# Antibody Fv design against a DUF504 domain-containing protein

The target is a DUF504 domain-containing protein from Archaea.

Target sequence: MAELKGKSVRSVINRVLWDHSMSPEDFKAVYADRFEGSCKEFSLADVERIEGSFIILKSGTLIPLHRIRKIYDAKTGETMISR

Starting Fv, with heavy chain (HC) and light chain (LC) each numbered sequentially: VH: EVKLEESGGGLVQPGRSMKLSCVASGFTFSNVPMNWVRQSPEKGLEWIAQIDTEDEDYETYYSDSVKGRFTISRDDSKSSVYLQMKNLRSEDMGIYYCTWYYSGKSNWGQGTSVTVSS VL: DVVMTQTPLSLPVSLGDQASISCRSSQSHLDSNGKNNLHWYLQKPGQSPKLLIHRVSNRASGVPDRFSGSGSGTDFTLKISRVEAEDLGVYFCSQSTYSSETFGGGTKLELK

This is the structural model for those sequences.
Amino acid sequence: MAELKGKSVRSVINRVLWDHSMSPEDFKAVYADRFEGSCKEFSLADVERIEGSFIILKSGTLIPLHRIRKIYDAKTGETMISR
Amino acid sequence: EVKLEESGGGLVQPGRSMKLSCVASGFTFSNVPMNWVRQSPEKGLEWIAQIDTEDEDYETYYSDSVKGRFTISRDDSKSSVYLQMKNLRSEDMGIYYCTWYYSGKSNWGQGTSVTVSS
Amino acid sequence: DVVMTQTPLSLPVSLGDQASISCRSSQSHLDSNGKNNLHWYLQKPGQSPKLLIHRVSNRASGVPDRFSGSGSGTDFTLKISRVEAEDLGVYFCSQSTYSSETFGGGTKLELK
């Protein structure tokens, strides 16, 4: 069903994007930004797709999957990925 | 550009079998579940079957009207989804579309026509 | 079994008219997050259905702002503020709240 616990970063993001019962705009992802030395955040509604080991945002930005630290539901506060 | 191209339809007698194919391009096929939807004058648009991704163990789902007779499958290396239809009935007649949904986008092929004629 | 009922079955219009199409569901589509998983498609003659609006009111990419959707629970409406020739065709609502997507019977938008 809509259970996201225990899934990989790739699986969580894709599930949120293809599951009709989920609203991508409710989900946030936090990643380590190599150049700033701090974390940045984006909404899963900004994701165009995942290709290979990269998240491709609608802006064209490429974010490596391994840099994702957290994915959470901003409305409920529930965390799907934390590392 | 997303493209979905169904094939394999045609005329078939009741009780016989037919296999439909759908070849996809322009998106990461392995990341999305694939579906078959049919359209007939009598029942309109009717979802038929879904096959999930490898991450979901390729789980399959069927409408009650086809369960036990139809089998959905996919080959990610060929970006293809298939529908094996056995013991066809007149009510299975229609245009069959492969479809997918991803973050507010829903894509449908042009359809392949299945005519079941006694 | 979710039953989707569309009214009217046929909607004759003149170009420039406002049009309104209803979709009623036998079951509520309000999910646990307060979202309704109710969608609208347009099928133009000789083409496959194309998504217009997802989750009640969100226009799909490239859909003009003259299309709007509203409603909650069991009663939903699609409105077209100024009908253009390219808007003619059959409109379907669908639900994806319960296991499989199910569709309404369609509403044909056609010229008088």

All structures and binding effects here are computed, and none has been measured experimentally.

## HC CDR3 and the light-chain loops

The first mutant, HC S103L + LC N37K + LC E101D, has reduced predicted binding relative to its parent, the starting Fv. In the parent, HC Ser103 rests against target Leu17 and shares a backbone hydrogen bond with it, LC Asn37 lies against target Ser21, and LC Glu101 grazes target His20. The mutant cannot be placed reliably, so it is unclear which contact suffers.

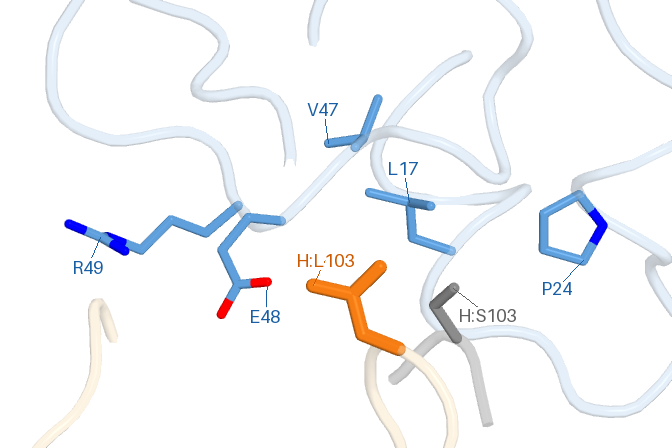
HC S103L near target Leu17, Pro24 and Val47, with the old side chain gray, the new one orange and target residues blue. Dashes in these pictures mark polar contacts in a single prediction; only those that persist from model to model count as bonds in the text.

With HC T28N + LC R55T, computed binding goes down. HC Thr28 only brushes target Ile50, but LC Arg55 forms a salt bridge to target Glu25 and hydrogen bonds to target Ser23 and the Met22 backbone. Threonine lacks arginine's reach and charge, a plausible cause, although the new contacts are uncertain.

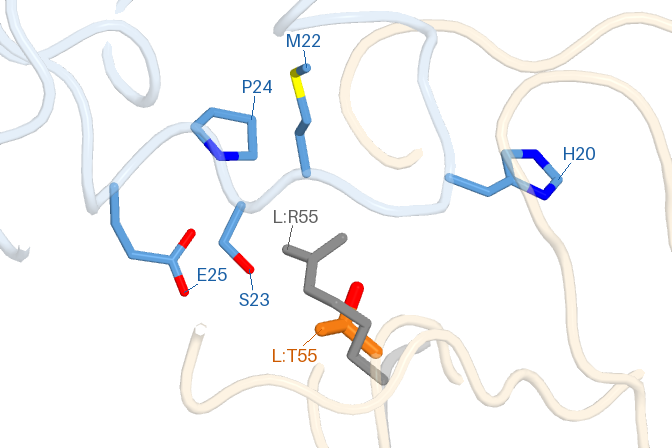
LC R55T beside target Met22, Ser23 and Glu25.

HC Y101W + HC S103Q reduces predicted binding. The parent's HC Tyr101 sits against target Trp18 and His20, and HC Ser103 against target Leu17. Both replacements are larger, but no dependable complex emerges to show whether size matters.

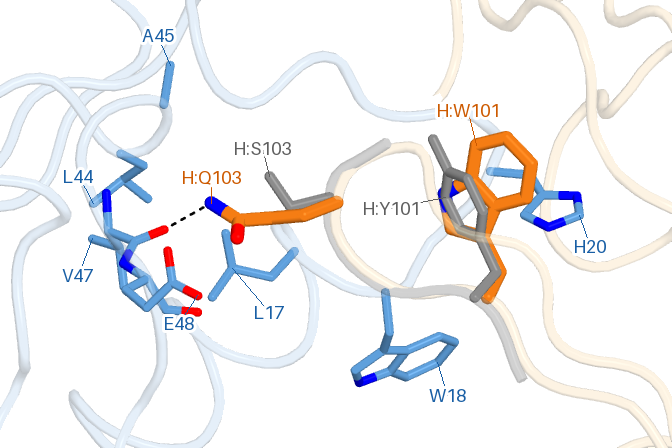
HC Y101W + HC S103Q with target Leu17, Trp18, His20 and Leu44.

Computed binding falls for HC V32I + LC R55V. HC Val32 hardly reaches target Trp18, whereas LC Arg55 supplies polar contacts that valine cannot make. The mutant's placement is uncertain, but a second decline without this arginine suggests that its pairing with target Glu25 matters.

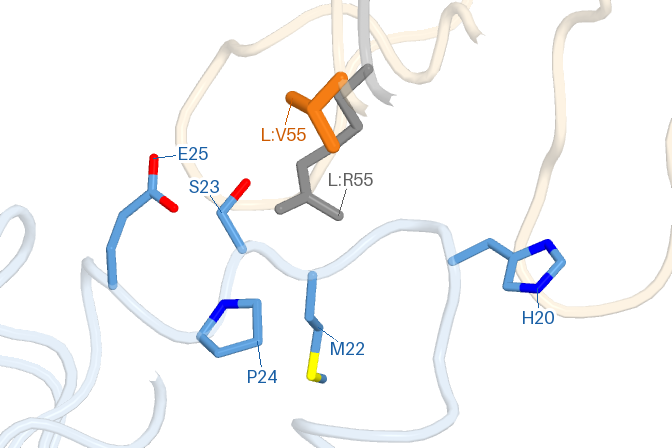
LC R55V near target Met22, Ser23 and Glu25.

## Around target Trp18 and His20

Predicted binding is reduced by HC D52E + HC Y101F + LC S96G. HC Asp52 has no steady target partner in the parent. Phenylalanine keeps the ring that meets target Trp18 and His20 but drops the hydroxyl, while glycine removes the LC Ser96 side chain, which hydrogen-bonds to that histidine. Less support for target His20 is one possible explanation, with no trustworthy structure to check it against.

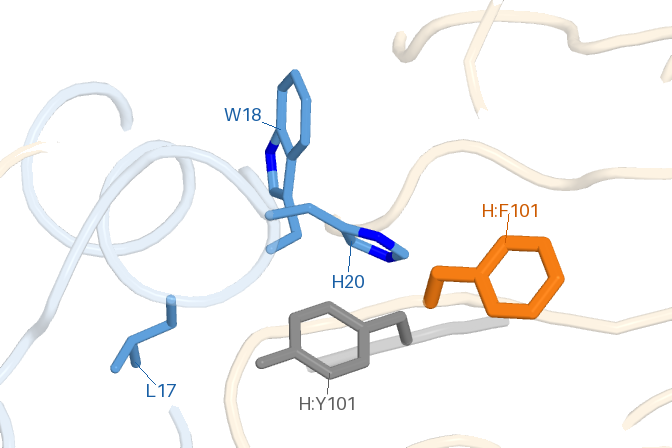
HC Y101F laid onto the parent's pose, with target Leu17, Trp18 and His20.

HC D55E + HC Y101D + LC S96V sends computed binding down. HC Asp55 only skims target Ser11, so the other mutations seem likelier causes. Aspartate puts a charge where a ring covered target Trp18, and valine lacks the hydroxyl that LC Ser96 offers target His20. The resulting arrangement is unresolved.

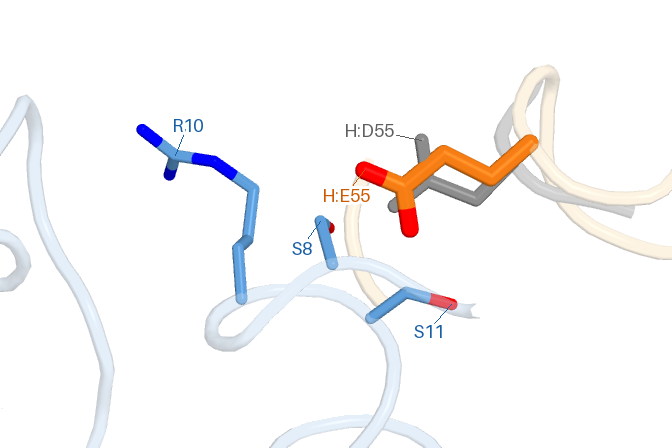
HC D55E overlaid on the parent's pose, near target Ser8, Arg10 and Ser11.

For HC P33G + HC Y101G + LC Y98H, predicted binding is reduced. HC Pro33 and HC Tyr101 both lean on target Trp18, while LC Tyr98 has no lasting target contact. The glycines remove that packing surface and may loosen the loops, though the model settles on no clear complex.

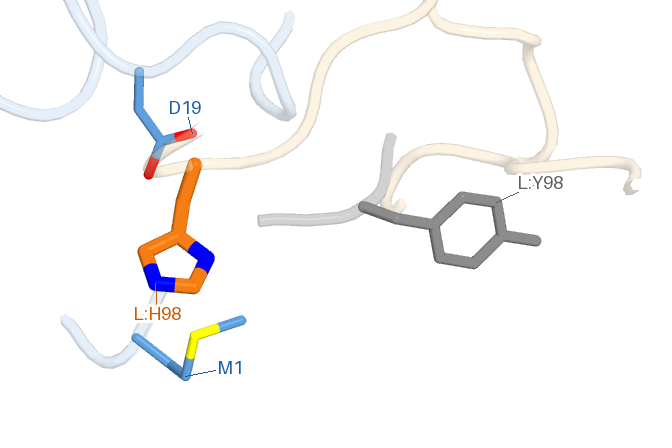
LC Y98H placed on the parent's pose, with target Met1 and Asp19.

## HC CDR3 around target Leu17 and Glu48

Computed binding drops with HC D52S + HC Y102F + HC S103T. The parent's HC Tyr102 hydrogen-bonds to target Asn14 and nestles among target Leu17, Trp18 and Arg49. Phenylalanine loses the hydroxyl, and threonine adds a branch beside the backbone bond to target Leu17. Either could matter more than changing the unengaged HC Asp52, but the mutant's geometry is too uncertain to tell.

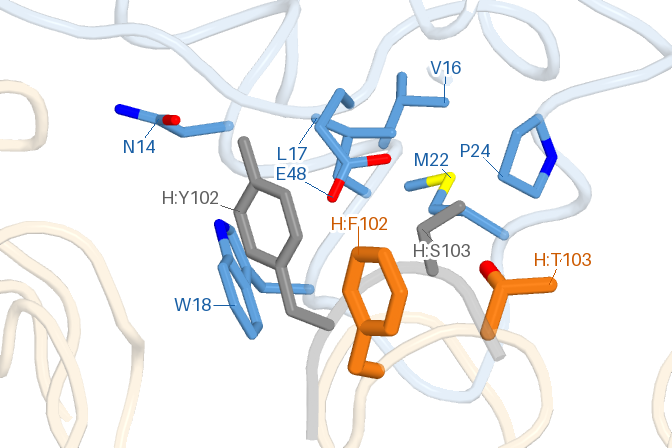
HC Y102F + HC S103T beside target Asn14, Leu17 and Trp18.

With HC P33G + HC S103Q, predicted binding is greatly improved, and this mutant becomes the parent. HC Gln103 keeps serine's backbone bond to target Leu17, while its longer amide side chain hydrogen-bonds to the backbone of target Leu44, Ala45 and Val47 and touches target Lys58. An amide can both donate and accept hydrogen bonds, which suits exposed backbone.

HC Gly33 gives up most of proline's contact with target Trp18, and HC Val32 and HC Gln50 now pack there. HC Asp52 gains a salt bridge to target Arg15, while HC Glu56 loses target Lys7 and Trp18. Each mutation appeared earlier in a mutant with lower predicted binding, so context seems important and neither earns sole credit.

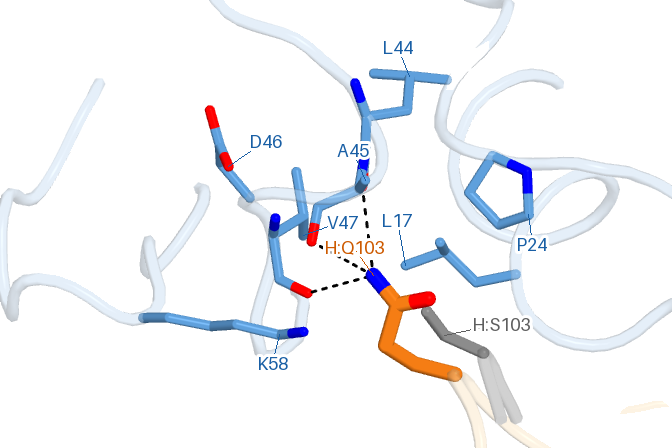
HC S103Q with target Leu17, Leu44, Ala45, Val47 and Lys58.

HC Y102L + HC K105H + LC D31W takes computed binding sharply down. HC Leu102 still meets target Leu17 and Trp18 but loses tyrosine's hydrogen bond to target Asn14 and its contact with target Arg49. HC His105, shorter than lysine and mostly neutral, forfeits the salt bridge to target Glu48. LC Trp31 adds packing against target Met1, Ser21 and Met22, apparently too little to compensate.

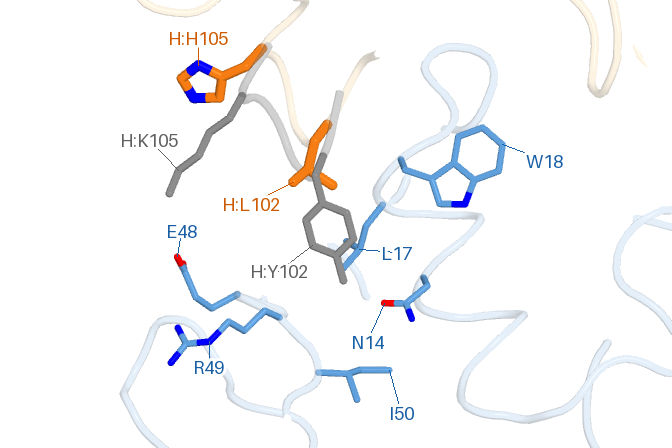
HC Y102L + HC K105H near target Asn14, Trp18, Glu48 and Arg49.

## Charged contacts and neighboring aromatic rings

Computed binding goes up with HC K105R + LC K35H + LC Y98H, and all three mutations carry forward. HC Arg105 preserves the salt bridge to target Glu48. Where LC Lys35 had no steady partner, histidine lies against target Ser23 and Asp26 and hydrogen-bonds to the latter. LC His98 trades tyrosine's packing against target Arg15 for backbone hydrogen bonds to target Arg15 and Ser21. Compact polar rings may suit this polar surface, though their effects are not isolated.

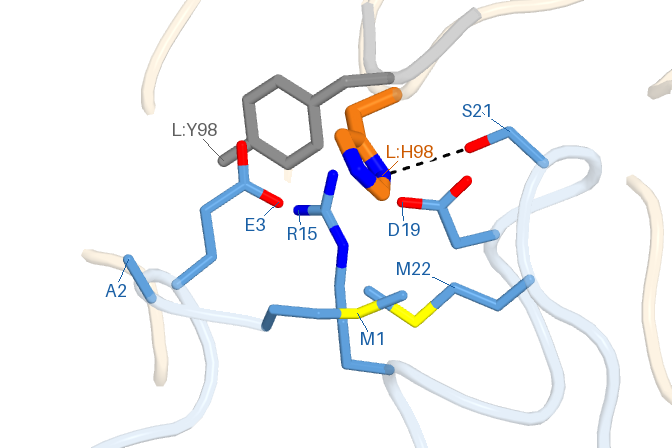
LC Y98H beside target Arg15, Asp19 and Ser21.

HC T28P + HC D52E + HC R105K leaves predicted binding greatly reduced. In this parent, HC Thr28 hydrogen-bonds to target Glu51, and HC Asp52 pairs with target Arg15 while touching target Trp18. Proline cannot donate a hydrogen bond, and glutamate pushes the charge farther out. Lysine at HC 105 reached target Glu48 earlier, making it a weaker suspect, but no reliable structure confirms this.

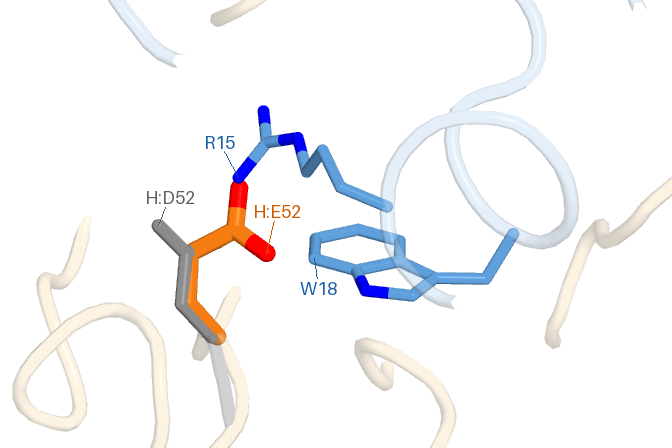
HC D52E superposed on the parent's pose, with target Arg15 and Trp18.

For HC Y101S + HC Y102W + LC R55D, computed binding falls steeply. Serine removes a ring from target Trp18, Asp19 and His20, tryptophan replaces the tyrosine bonded to target Asn14, and aspartate reverses the charge facing target Glu25. Any of these could contribute, and the mutant has no well-defined position on the target.

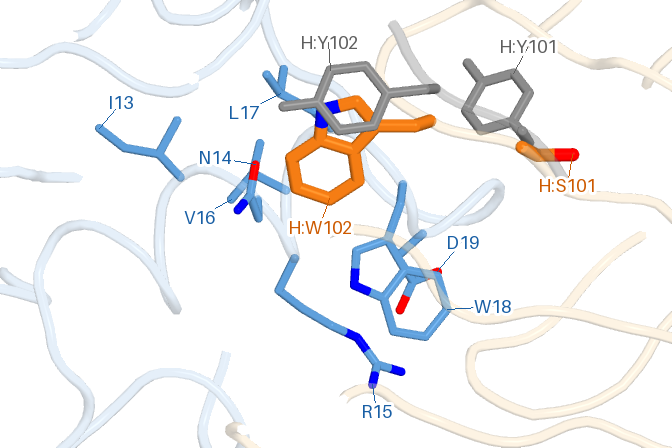
HC Y101S + HC Y102W laid onto the parent's pose, near target Asn14, Leu17 and Trp18.

## The HC CDR3 tip and surrounding loops

Predicted binding is essentially unchanged by HC G104M + LC D31T, so the parent stays. Neither glycine nor methionine at HC 104 holds a target contact here, and LC Thr31 loses aspartate's faint touch on target Met1 and Ser21. Small shifts elsewhere may cancel: HC Glu56 gains a hydrogen bond to target Ser11, for example, while LC Arg55 loses one to the target Met22 backbone.

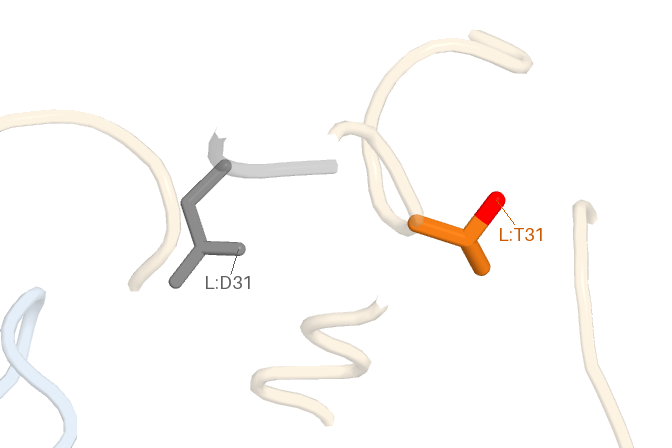
LC D31T with the parent laid onto the mutant's pose and no target residue close enough to draw.

HC E56L + HC Y101W + HC G104M improves predicted binding and becomes the parent. HC Leu56 gives up glutamate's salt bridge to target Arg15 but packs against both that residue and target Trp18. HC Trp101 retains tyrosine's contacts with target Trp18 and His20, though not Asp19, and HC Met104 now reaches target Pro24.

Elsewhere, HC Asp55 gains a backbone hydrogen bond to target Lys7, and HC Asp52 loses its salt bridge to target Arg15. Added nonpolar contact plausibly outweighs the lost charge pairs. The gain belongs to the combination, since earlier mutants containing HC Y101W or HC G104M showed none.

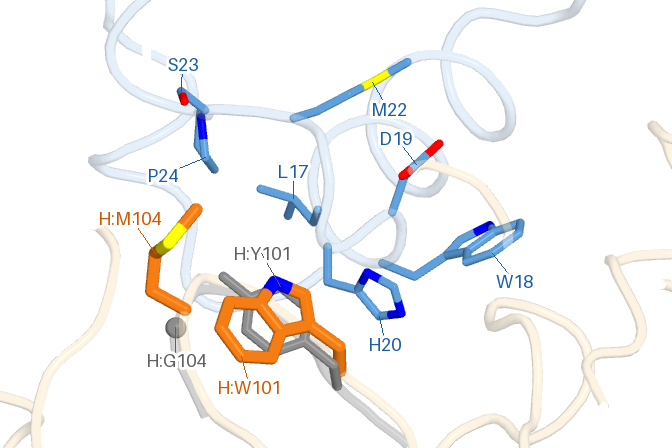
HC Y101W + HC G104M with target Trp18, His20 and Pro24.

## LC CDR1 and the Trp18–His20 patch

With HC D52S + LC N33S + LC L38I, computed binding stays about level, and the parent is retained. HC Ser52 touches target Trp18 as aspartate did. LC Ser33 exchanges asparagine's hydrogen bonds to target Asp26 and Asp73, and its packing against target Lys75, for a backbone bond to that lysine. LC 38 has no steady target contact in either form. These positions appear to allow some variation.

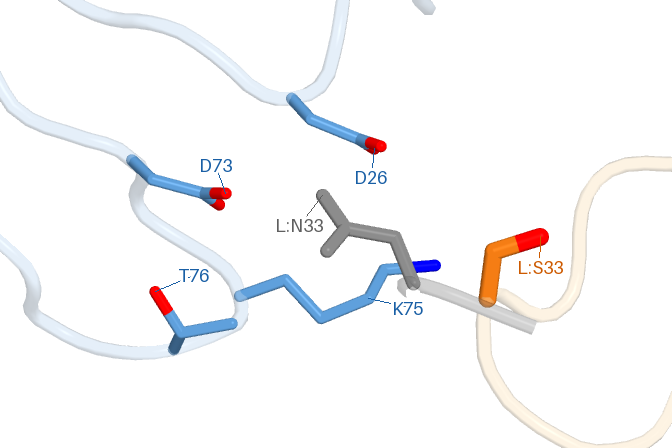
LC N33S near target Asp26, Asp73 and Lys75.

Predicted binding is strongly reduced for HC W101K + LC H35K + LC T97D. The lysines replace the ring against target Trp18 and His20 and the histidine bonded to target Asp26. Aspartate adds charge where LC Thr97 makes a backbone hydrogen bond to target His20. Lost aromatic packing would fit the other nonaromatic replacements at HC 101, but this mutant yields no credible complex to inspect.

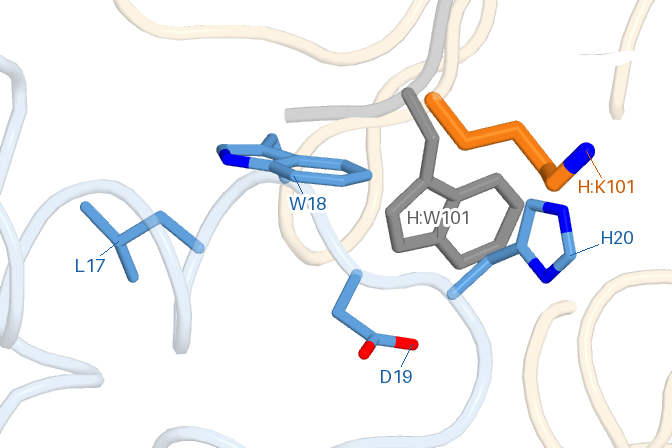
HC W101K overlaid on the parent's pose, with target Leu17, Trp18, Asp19 and His20.

## The whole interface

The best design carries HC P33G + E56L + Y101W + S103Q + G104M + K105R and LC K35H + Y98H. Its predicted binding is greatly improved over the start, and its interface is modeled with confidence.

Final sequence: VH: EVKLEESGGGLVQPGRSMKLSCVASGFTFSNVGMNWVRQSPEKGLEWIAQIDTEDLDYETYYSDSVKGRFTISRDDSKSSVYLQMKNLRSEDMGIYYCTWWYQMRSNWGQGTSVTVSS VL: DVVMTQTPLSLPVSLGDQASISCRSSQSHLDSNGHNNLHWYLQKPGQSPKLLIHRVSNRASGVPDRFSGSGSGTDFTLKISRVEAEDLGVYFCSQSTHSSETFGGGTKLELK

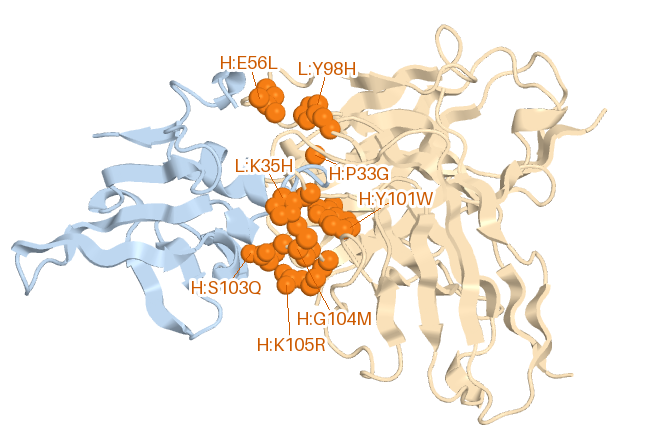
The final complex, with the target pale blue, the binder pale orange and side chains that differ from the start as orange spheres.

The predictions favor aromatic and nonpolar cover for target Leu17, Trp18 and His20: tryptophan or tyrosine at HC 101, leucine at HC 56, and tyrosine at HC 102, which also bonds to target Asn14. They favor glutamine at HC 103, paired with glycine at HC 33, to reach the target backbone around Leu44 and Val47. Methionine at HC 104 can cover target Pro24.

Around that core, the preferred contacts are polar: arginine or lysine at HC 105 for target Glu48, arginine at LC 55 for target Glu25, serine at LC 96 for target His20, and histidines at LC 35 and LC 98 for target Asp26 and Asp19, respectively.

The models argue against nonaromatic residues at HC 101, replacing HC Tyr102 or LC Ser96, and removing the positive charge at LC 55 or HC 105. Every mutant combines several mutations, so these preferences are inferences, best supported in the combinations that produced them.